Scientist: The target is a DUF86 domain-containing protein from Cyanobacteriota.

Target sequence: MSGDKDLIYLHHILECIEVVEGYTAKGKDDFFNNTLVQDGVLRRLQIMAESTQRLSDRLKAQAPNVDWRALSGFRNILVHDYLGGISLSRVWDAVENNLPILKQEVQLMLNDFGKGEV

Starting nanobody, numbered sequentially: EVQLVESGGGLVQPGGSLRLSCAASGRTDDVNWVGWYRQAPGKGRELVAGINVVTGRAGYADSVKGRFTISRDNAKNTLYLQMNSLRPEDTAVYYCAFQVPAEDDPSLWGHLYWGQGTLVTVSS

Here is the predicted structure of the unmutated complex.
């Protein structure tokens, strides 16, 4: 892929982030005590991670502060560690602290597409 | 190890201004993102503004765009947040954060180092 679909995947990533924000709007205590919220968040993070894998290498180089390799491996953590229980705390930390950083980078990339058609 | 110390918080009237500072010490050469978070009483932590260290580009939460400006001084290893046109809803403890890569952890998050926070109160 030469990056001609980057705009589609950026919008999809942003949508997933916004859905997760909606699911977690009631806060940490609700997330830890509500299995429906937990499952929704985990599924949306998995879908988001799949879209990040399809972004071009050129675009990813603009945001080296995002650990793109860790995002591509995130699905394996969900499958192997979910039943062990340890990943819920790590998932919440990512949603609270790291997901907003990714959101800002994605928004900056989307703004560049609106300006950089030349 | 990165050590962060915030300063500049205080009591200010609505419409006023404050400038927060975050002095960083220790090993800062791996830092790839720097930013400010805030946490109002009874609420979750919110990213306010951040700088991509590689590109120099800043991002802002919608609630603060046009009012807050993040900047840094590499020579002094210091991060700033200029807060103008302050509102009561800006009342929070403000934390600076520095992100380093999480190379040994296959997750989407890097390691964040946090300061202890500085209280900003906006009240008439």
């Amino acid at each position: 892929m030469s990056g001609d679909k980057d705009l589609i995947y950026l919008h999809h990533i942003l949508e997933c982030i916004e859905v997760v924000e909606g699911y977690t709007a009631k806060g940490k205590d609700d997330f830890f005590n509500n299995t429906l919220v937990q499952d929704g968040v985990l599924r949306r993070l998995q879908i988001m991670a799949e879209s990040t894998q399809r972004l071009s290498d050129r675009l990813k180089a603009q945001a080296p502060n995002v650990d793109w390799r860790a995002l591509s491996g995130f699905r394996n953590i969900l499958v192997h560690d979910y039943l062990g229980g340890i990943s819920l705390s790590r998932v919440w930390d990512a949603v609270e602290n790291n997901l907003p950083i990714l959101k800002q980078e994605v928004q900056l990339m989307l703004n560049d597409f609106g300006k950089g058609e030349v | 190890e990165v050590q962060l110390v915030e300063s500049g918080g205080g009591l200010v009237q609505p419409g006023g201004s404050l400038r927060l500072s975050c002095a960083a010490s220790g090993r800062t050469d791996d830092v790839n993102w720097v930013g400010w978070y805030r946490q109002a009483p009874g609420k979750g932590r919110e990213l306010v503004a951040g700088i991509n260290v590689v590109t120099g580009r800043a991002g802002y939460a919608d609630s603060v765009k046009g009012r807050f400006t993040i900047s840094r001084d590499n020579a002094k290893n210091t991060l700033y947040l200029q807060m103008n046109s302050l509102r009561p809803e800006d009342t929070a403890v403000y934390y600076c954060a520095f992100q380093v890569p999480a190379e040994d952890d296959p997750s989407l998050w890097g390691h964040l180092y946090w300061g202890q926070g500085t209280l900003v109160t906006v009240s008439s």

Colleague: Every structure and outcome here is computed, with a predicted score for the interface standing in for any measurement.

Scientist: What does P106D do in the binder's CDR3?

Colleague: The candidate is level with the starting design, which remains the template. Proline grazes target I77, while aspartate forms a salt bridge with target R90. Binder D105 already pairs with that arginine, so another acid may add little.

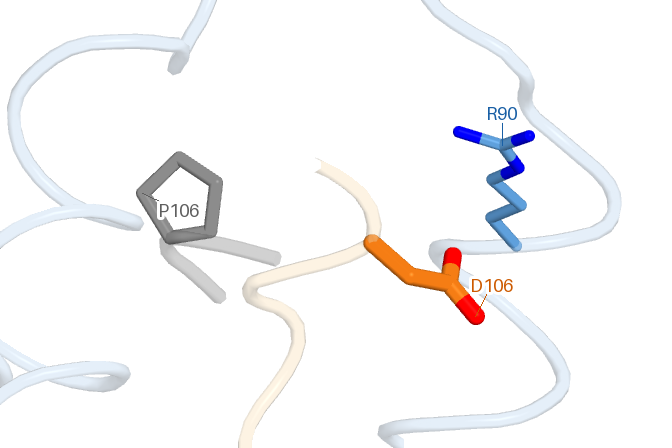
P106D near target R90, with the old side chain gray, the new one orange and target residues blue. Only one of the repeated predictions is pictured each time, with dashes for its possible hydrogen bonds; some don't hold up in repeat predictions, and the text doesn't count them.

Scientist: And V34M+W109F, in CDR1 and CDR3?

Colleague: This is superior by the score and becomes the template. Neither residue at 34 holds a lasting target contact. Tryptophan 109 rests on target A94 and N98, whereas phenylalanine meets N98, L71, L99 and L102. The smaller ring may fit better among those leucines, but neither mutation is tested alone.

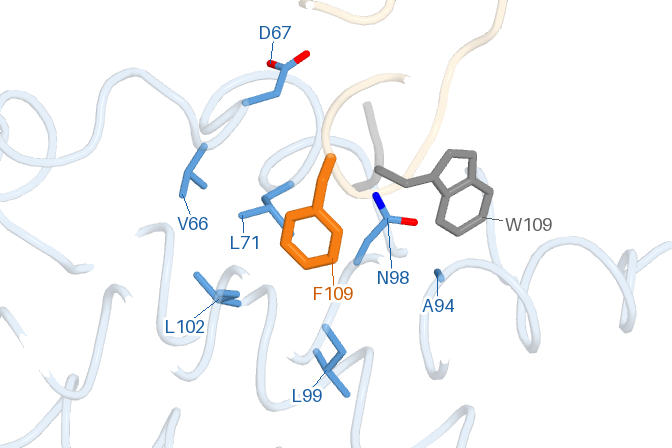
W109F with target L71, A94, N98, L99 and L102.

Scientist: What about S107Y in CDR3?

Colleague: It is superior too, and is carried forward. Serine only brushes target A70 and R90. Tyrosine lies against target I77, S87, R90 and V91 and hydrogen-bonds to the backbone of G85 and S87, apparently suiting a patch that offers both nonpolar surface and polar partners. Binder F109 also gains target F74, while binder L108 loses it and binder Y37 stops packing against target N97.

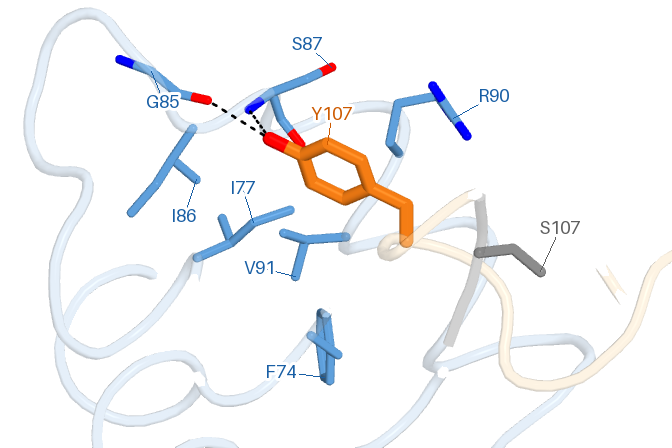
S107Y with target I77, G85, S87, R90 and V91.

Scientist: Q99K, in the same loop?

Colleague: The score is essentially unchanged, so the template stays. Both side chains hydrogen-bond to the backbone of target N65, and lysine's added contact with target I101 brings no clear benefit.

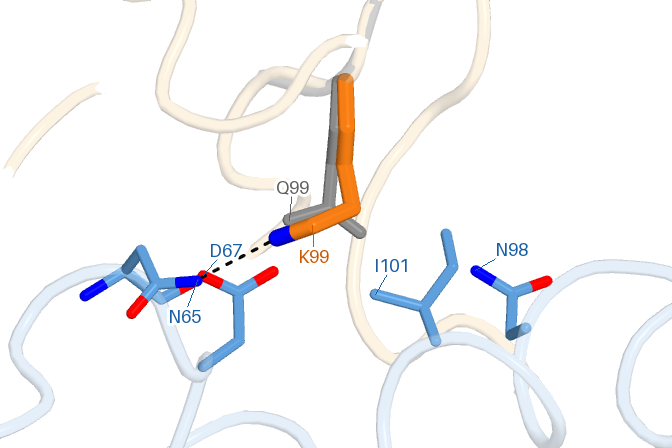
Q99K with target N65 and I101.

Scientist: How does W33T fare in CDR1?

Colleague: It is far inferior. Tryptophan sits against target I101, and with threonine no reliable binding arrangement is predicted. The broad ring probably supplies coverage that a short side chain cannot.

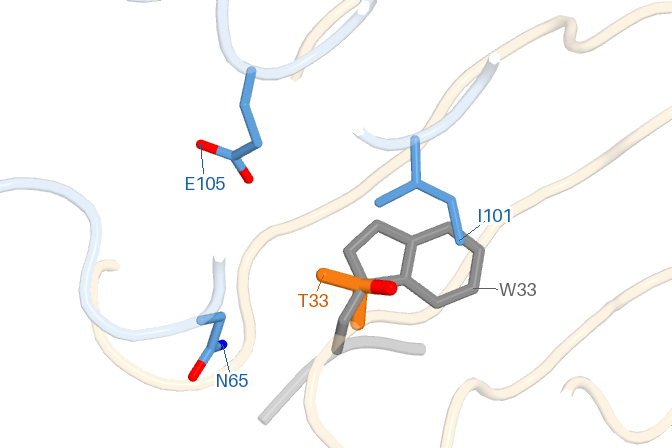
W33T with target N65, I101 and E105.

Scientist: Back in CDR3, Y107P?

Colleague: The score rates it inferior. Tyrosine's packing and hydrogen bonds give way to glancing contacts with target A70 and F74, and binder D105 loses its salt bridge to target R90. Binder Y37 and L108 recover their earlier packing, but that doesn't seem to compensate for proline's short reach and missing hydroxyl.

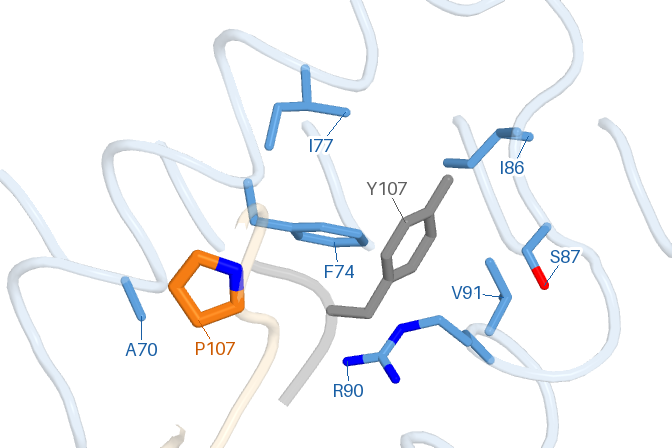
Y107P with target A70, F74, I77, S87, R90 and V91.

Scientist: And G50Y+L108T, across CDR2 and CDR3?

Colleague: The pair is inferior to the template. Glycine 50 skims target Q104, while tyrosine presses against I101, Q104 and E105 and hydrogen-bonds to E105. Threonine 108 replaces leucine's faint contacts with a hydrogen bond to target N98. However, binder L47 loses target Q104 and binder V54 loses target P64. The new contacts may displace useful ones, though either mutation could be responsible.

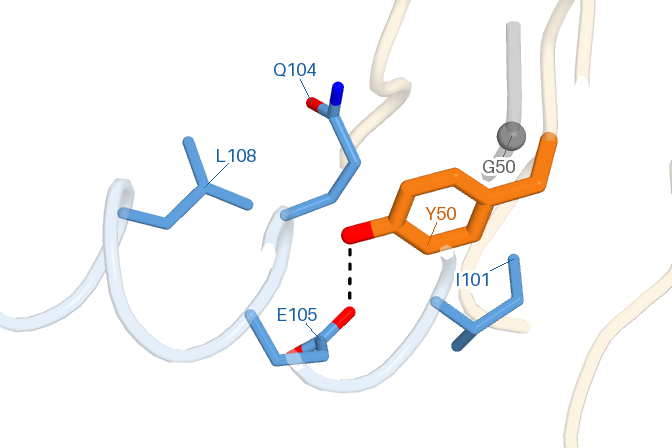
G50Y with target I101, Q104, E105 and L108.

Scientist: What happens with A102F in CDR3?

Colleague: It comes out inferior. Both residues hydrogen-bond to target D67 through their own backbone, and the ring gains no packing. The contacts leave the decline unexplained.

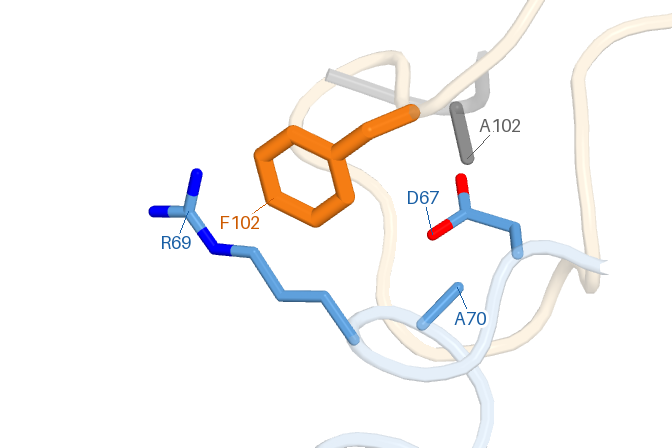
A102F with target D67, R69 and A70.

Scientist: Next door, E103N?

Colleague: That roughly ties with the template and isn't kept. Glutamate hardly reaches target D67 and asparagine has no consistent partner, so this position seems peripheral.

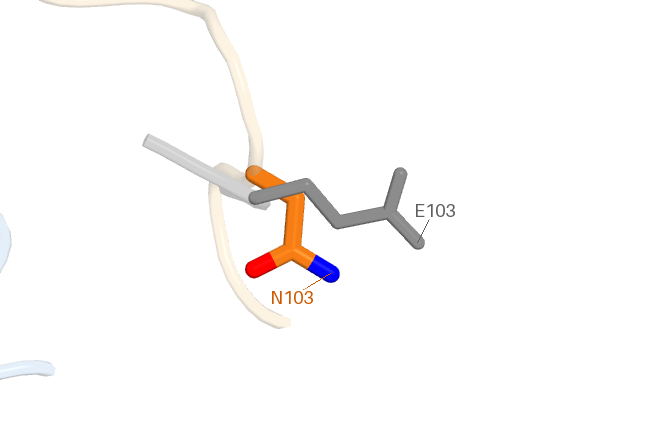
E103N, with no target residue close enough to be drawn.

Scientist: What does N32E do in CDR1?

Colleague: By the score, it is inferior. Both residues lie against target N65, but three CDR3 contacts disappear: binder A102 with target D67, binder Y107 with target G85, and binder F109 with target F74. The longer, charged side chain may shift how the nanobody sits.

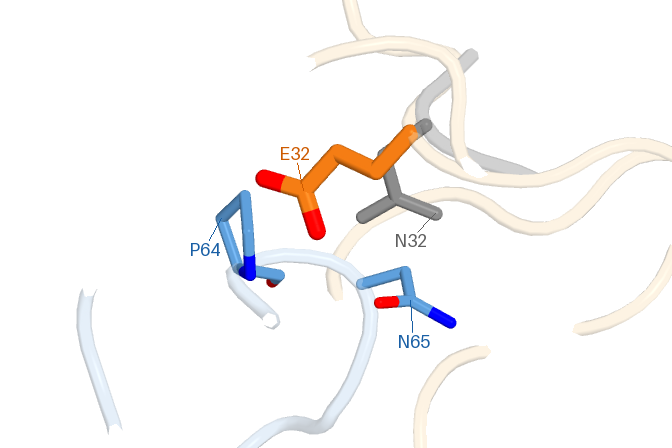
N32E with target P64 and N65.

Scientist: And G50I in CDR2?

Colleague: This candidate is far inferior. Isoleucine turns glycine's light touch on target Q104 into packing, which doesn't explain so large a drop. Both substitutions tried here appear in inferior candidates, so the site may need the room glycine leaves.

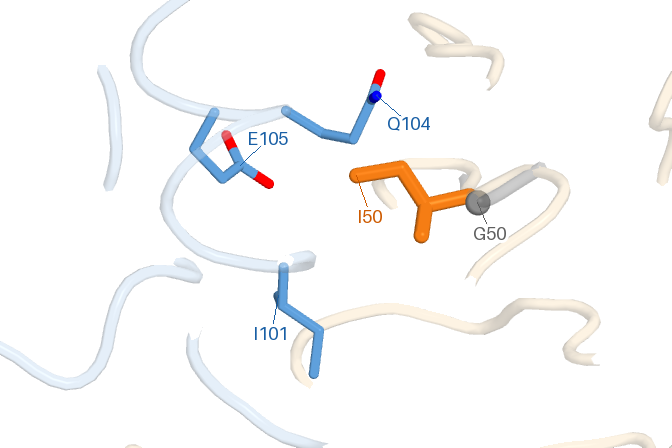
G50I with target I101, Q104 and E105.

Scientist: What about Y107W+L112Y, both in CDR3?

Colleague: Together they are far inferior. In the template, binder Y107 covers the patch around target I77 and V91, and binder L112 leans on target N97 and I101. With both enlarged, the prediction finds no convincing pose. Crowding is plausible, but the effect can't be assigned to either mutation.

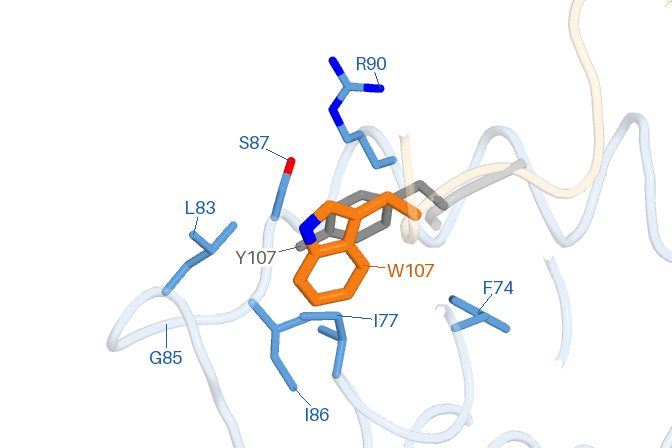
Y107W with target F74, I77, G85, S87 and R90.

Scientist: How about N52S in CDR2?

Colleague: The score finds it superior, making it the new template. Asparagine packs against target N65 and hydrogen-bonds to both N65 and E105, while serine keeps only the bond to N65. A smaller polar group may fit more comfortably, though the contacts alone don't account for the gain.

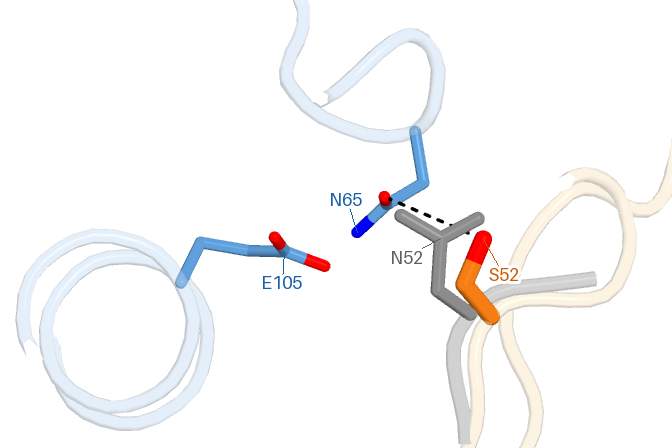
N52S with target N65 and E105.

Scientist: G59S, further along that loop?

Colleague: It makes no appreciable difference, and the template stands. Serine rests against target Q104, which glycine only grazes. A small side chain seems tolerated here without being useful.

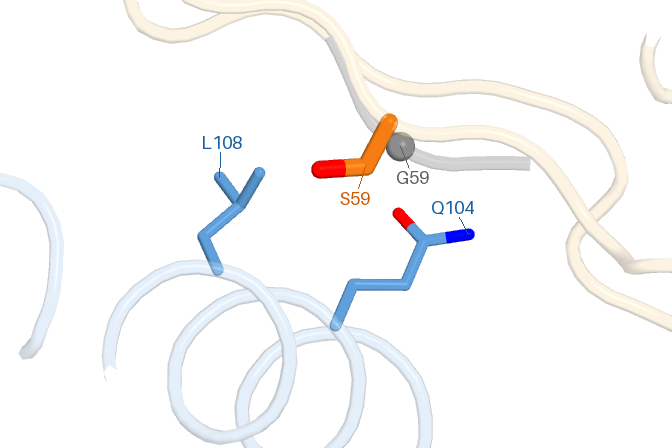
G59S with target Q104 and L108.

Scientist: What does W33G give in CDR1?

Colleague: A far inferior candidate. Tryptophan now contacts target N65 as well as I101, and glycine leaves the complex without a dependable predicted pose. As with threonine, removing the ring seems to take away an anchor.

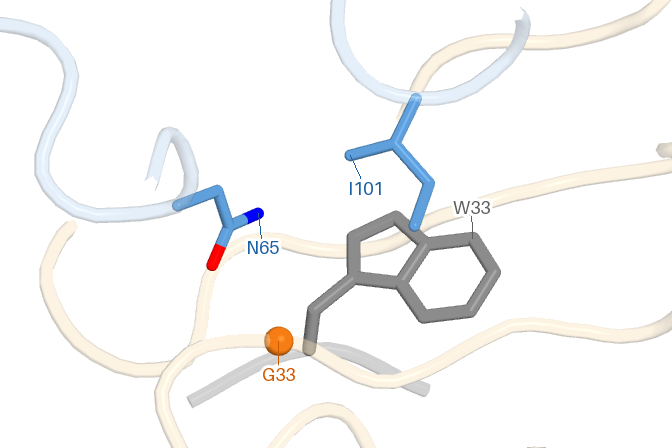
W33G with target N65 and I101.

Scientist: And T55D+P101R, in CDR2 and CDR3?

Colleague: That combination is inferior. Threonine 55 sits against target P64, whereas aspartate merely brushes target Q62. Arginine 101, like proline, scarcely meets target D67, so the opposite charges form no salt bridge. Binder N32, S52 and Y107 pick up contacts, but hydrogen bonds from binder S52 to target N65 and binder F109 to target N98 vanish. Those losses may matter, but the two mutations can't be separated.

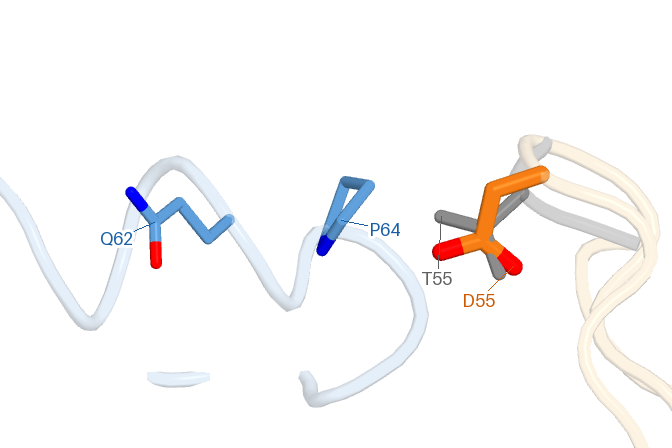
T55D with target Q62 and P64.

Scientist: What about G110E in CDR3?

Colleague: It scores as inferior. Glutamate keeps glycine's backbone hydrogen bond to target N98 and adds a bond to the backbone of target D67. Yet binder F109 loses its bond to N98 and its packing on target L99, and binder S52 loses its bond to target N65. Glycine's flexibility may help seat the neighbouring ring.

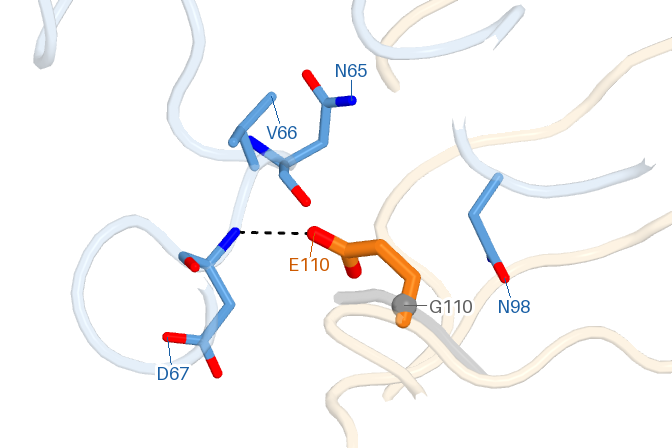
G110E with target N65, V66, D67 and N98.

Scientist: Which design is best overall?

Colleague: The one carrying V34M+N52S+S107Y+W109F. It is far superior to the start by the score, and its interface is predicted with confidence.

Final sequence: EVQLVESGGGLVQPGGSLRLSCAASGRTDDVNWMGWYRQAPGKGRELVAGISVVTGRAGYADSVKGRFTISRDNAKNTLYLQMNSLRPEDTAVYYCAFQVPAEDDPYLFGHLYWGQGTLVTVSS

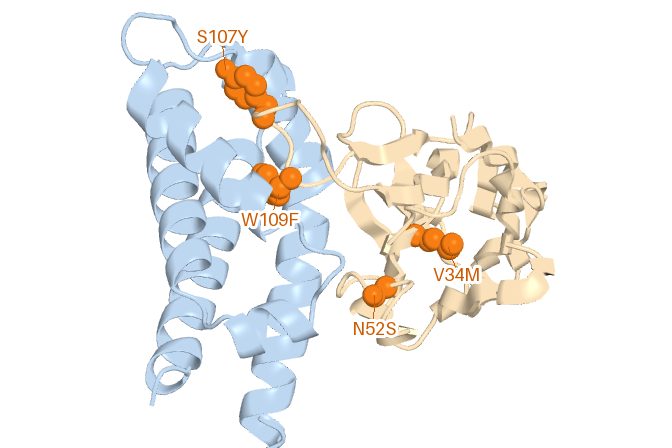
The final complex, with the target pale blue, the binder pale orange and the side chains that differ from the start as orange spheres.

Scientist: So what does this target want from a binder?

Colleague: The predictions favor three aromatic anchors on the binder. W33 covers target N65 and I101. Y107 spans target I77, R90 and V91 while hydrogen-bonding to the backbone of S87. F109, which arrives together with M34, settles among target A70, L71, F74, A94, N98 and L99.

Around them, the favored design has serine at binder 52 bonding to target N65, and salt bridges from binder R45, R57 and D105 to target E96, D112 and R90 respectively. Binder L47 and L112 add nonpolar contact with target I101. These salt bridges and leucines persist from the start, but their individual contributions are untested.

The predictions also favor keeping glycine at binder 50 and 110, alanine at 102 and asparagine at 32, while the swaps tried at 59, 99, 103 and 106 change little. They argue against shrinking W33, putting proline at 107, or enlarging 107 and 112 together. Above all, they caution against gaining one contact at the expense of established ones nearby.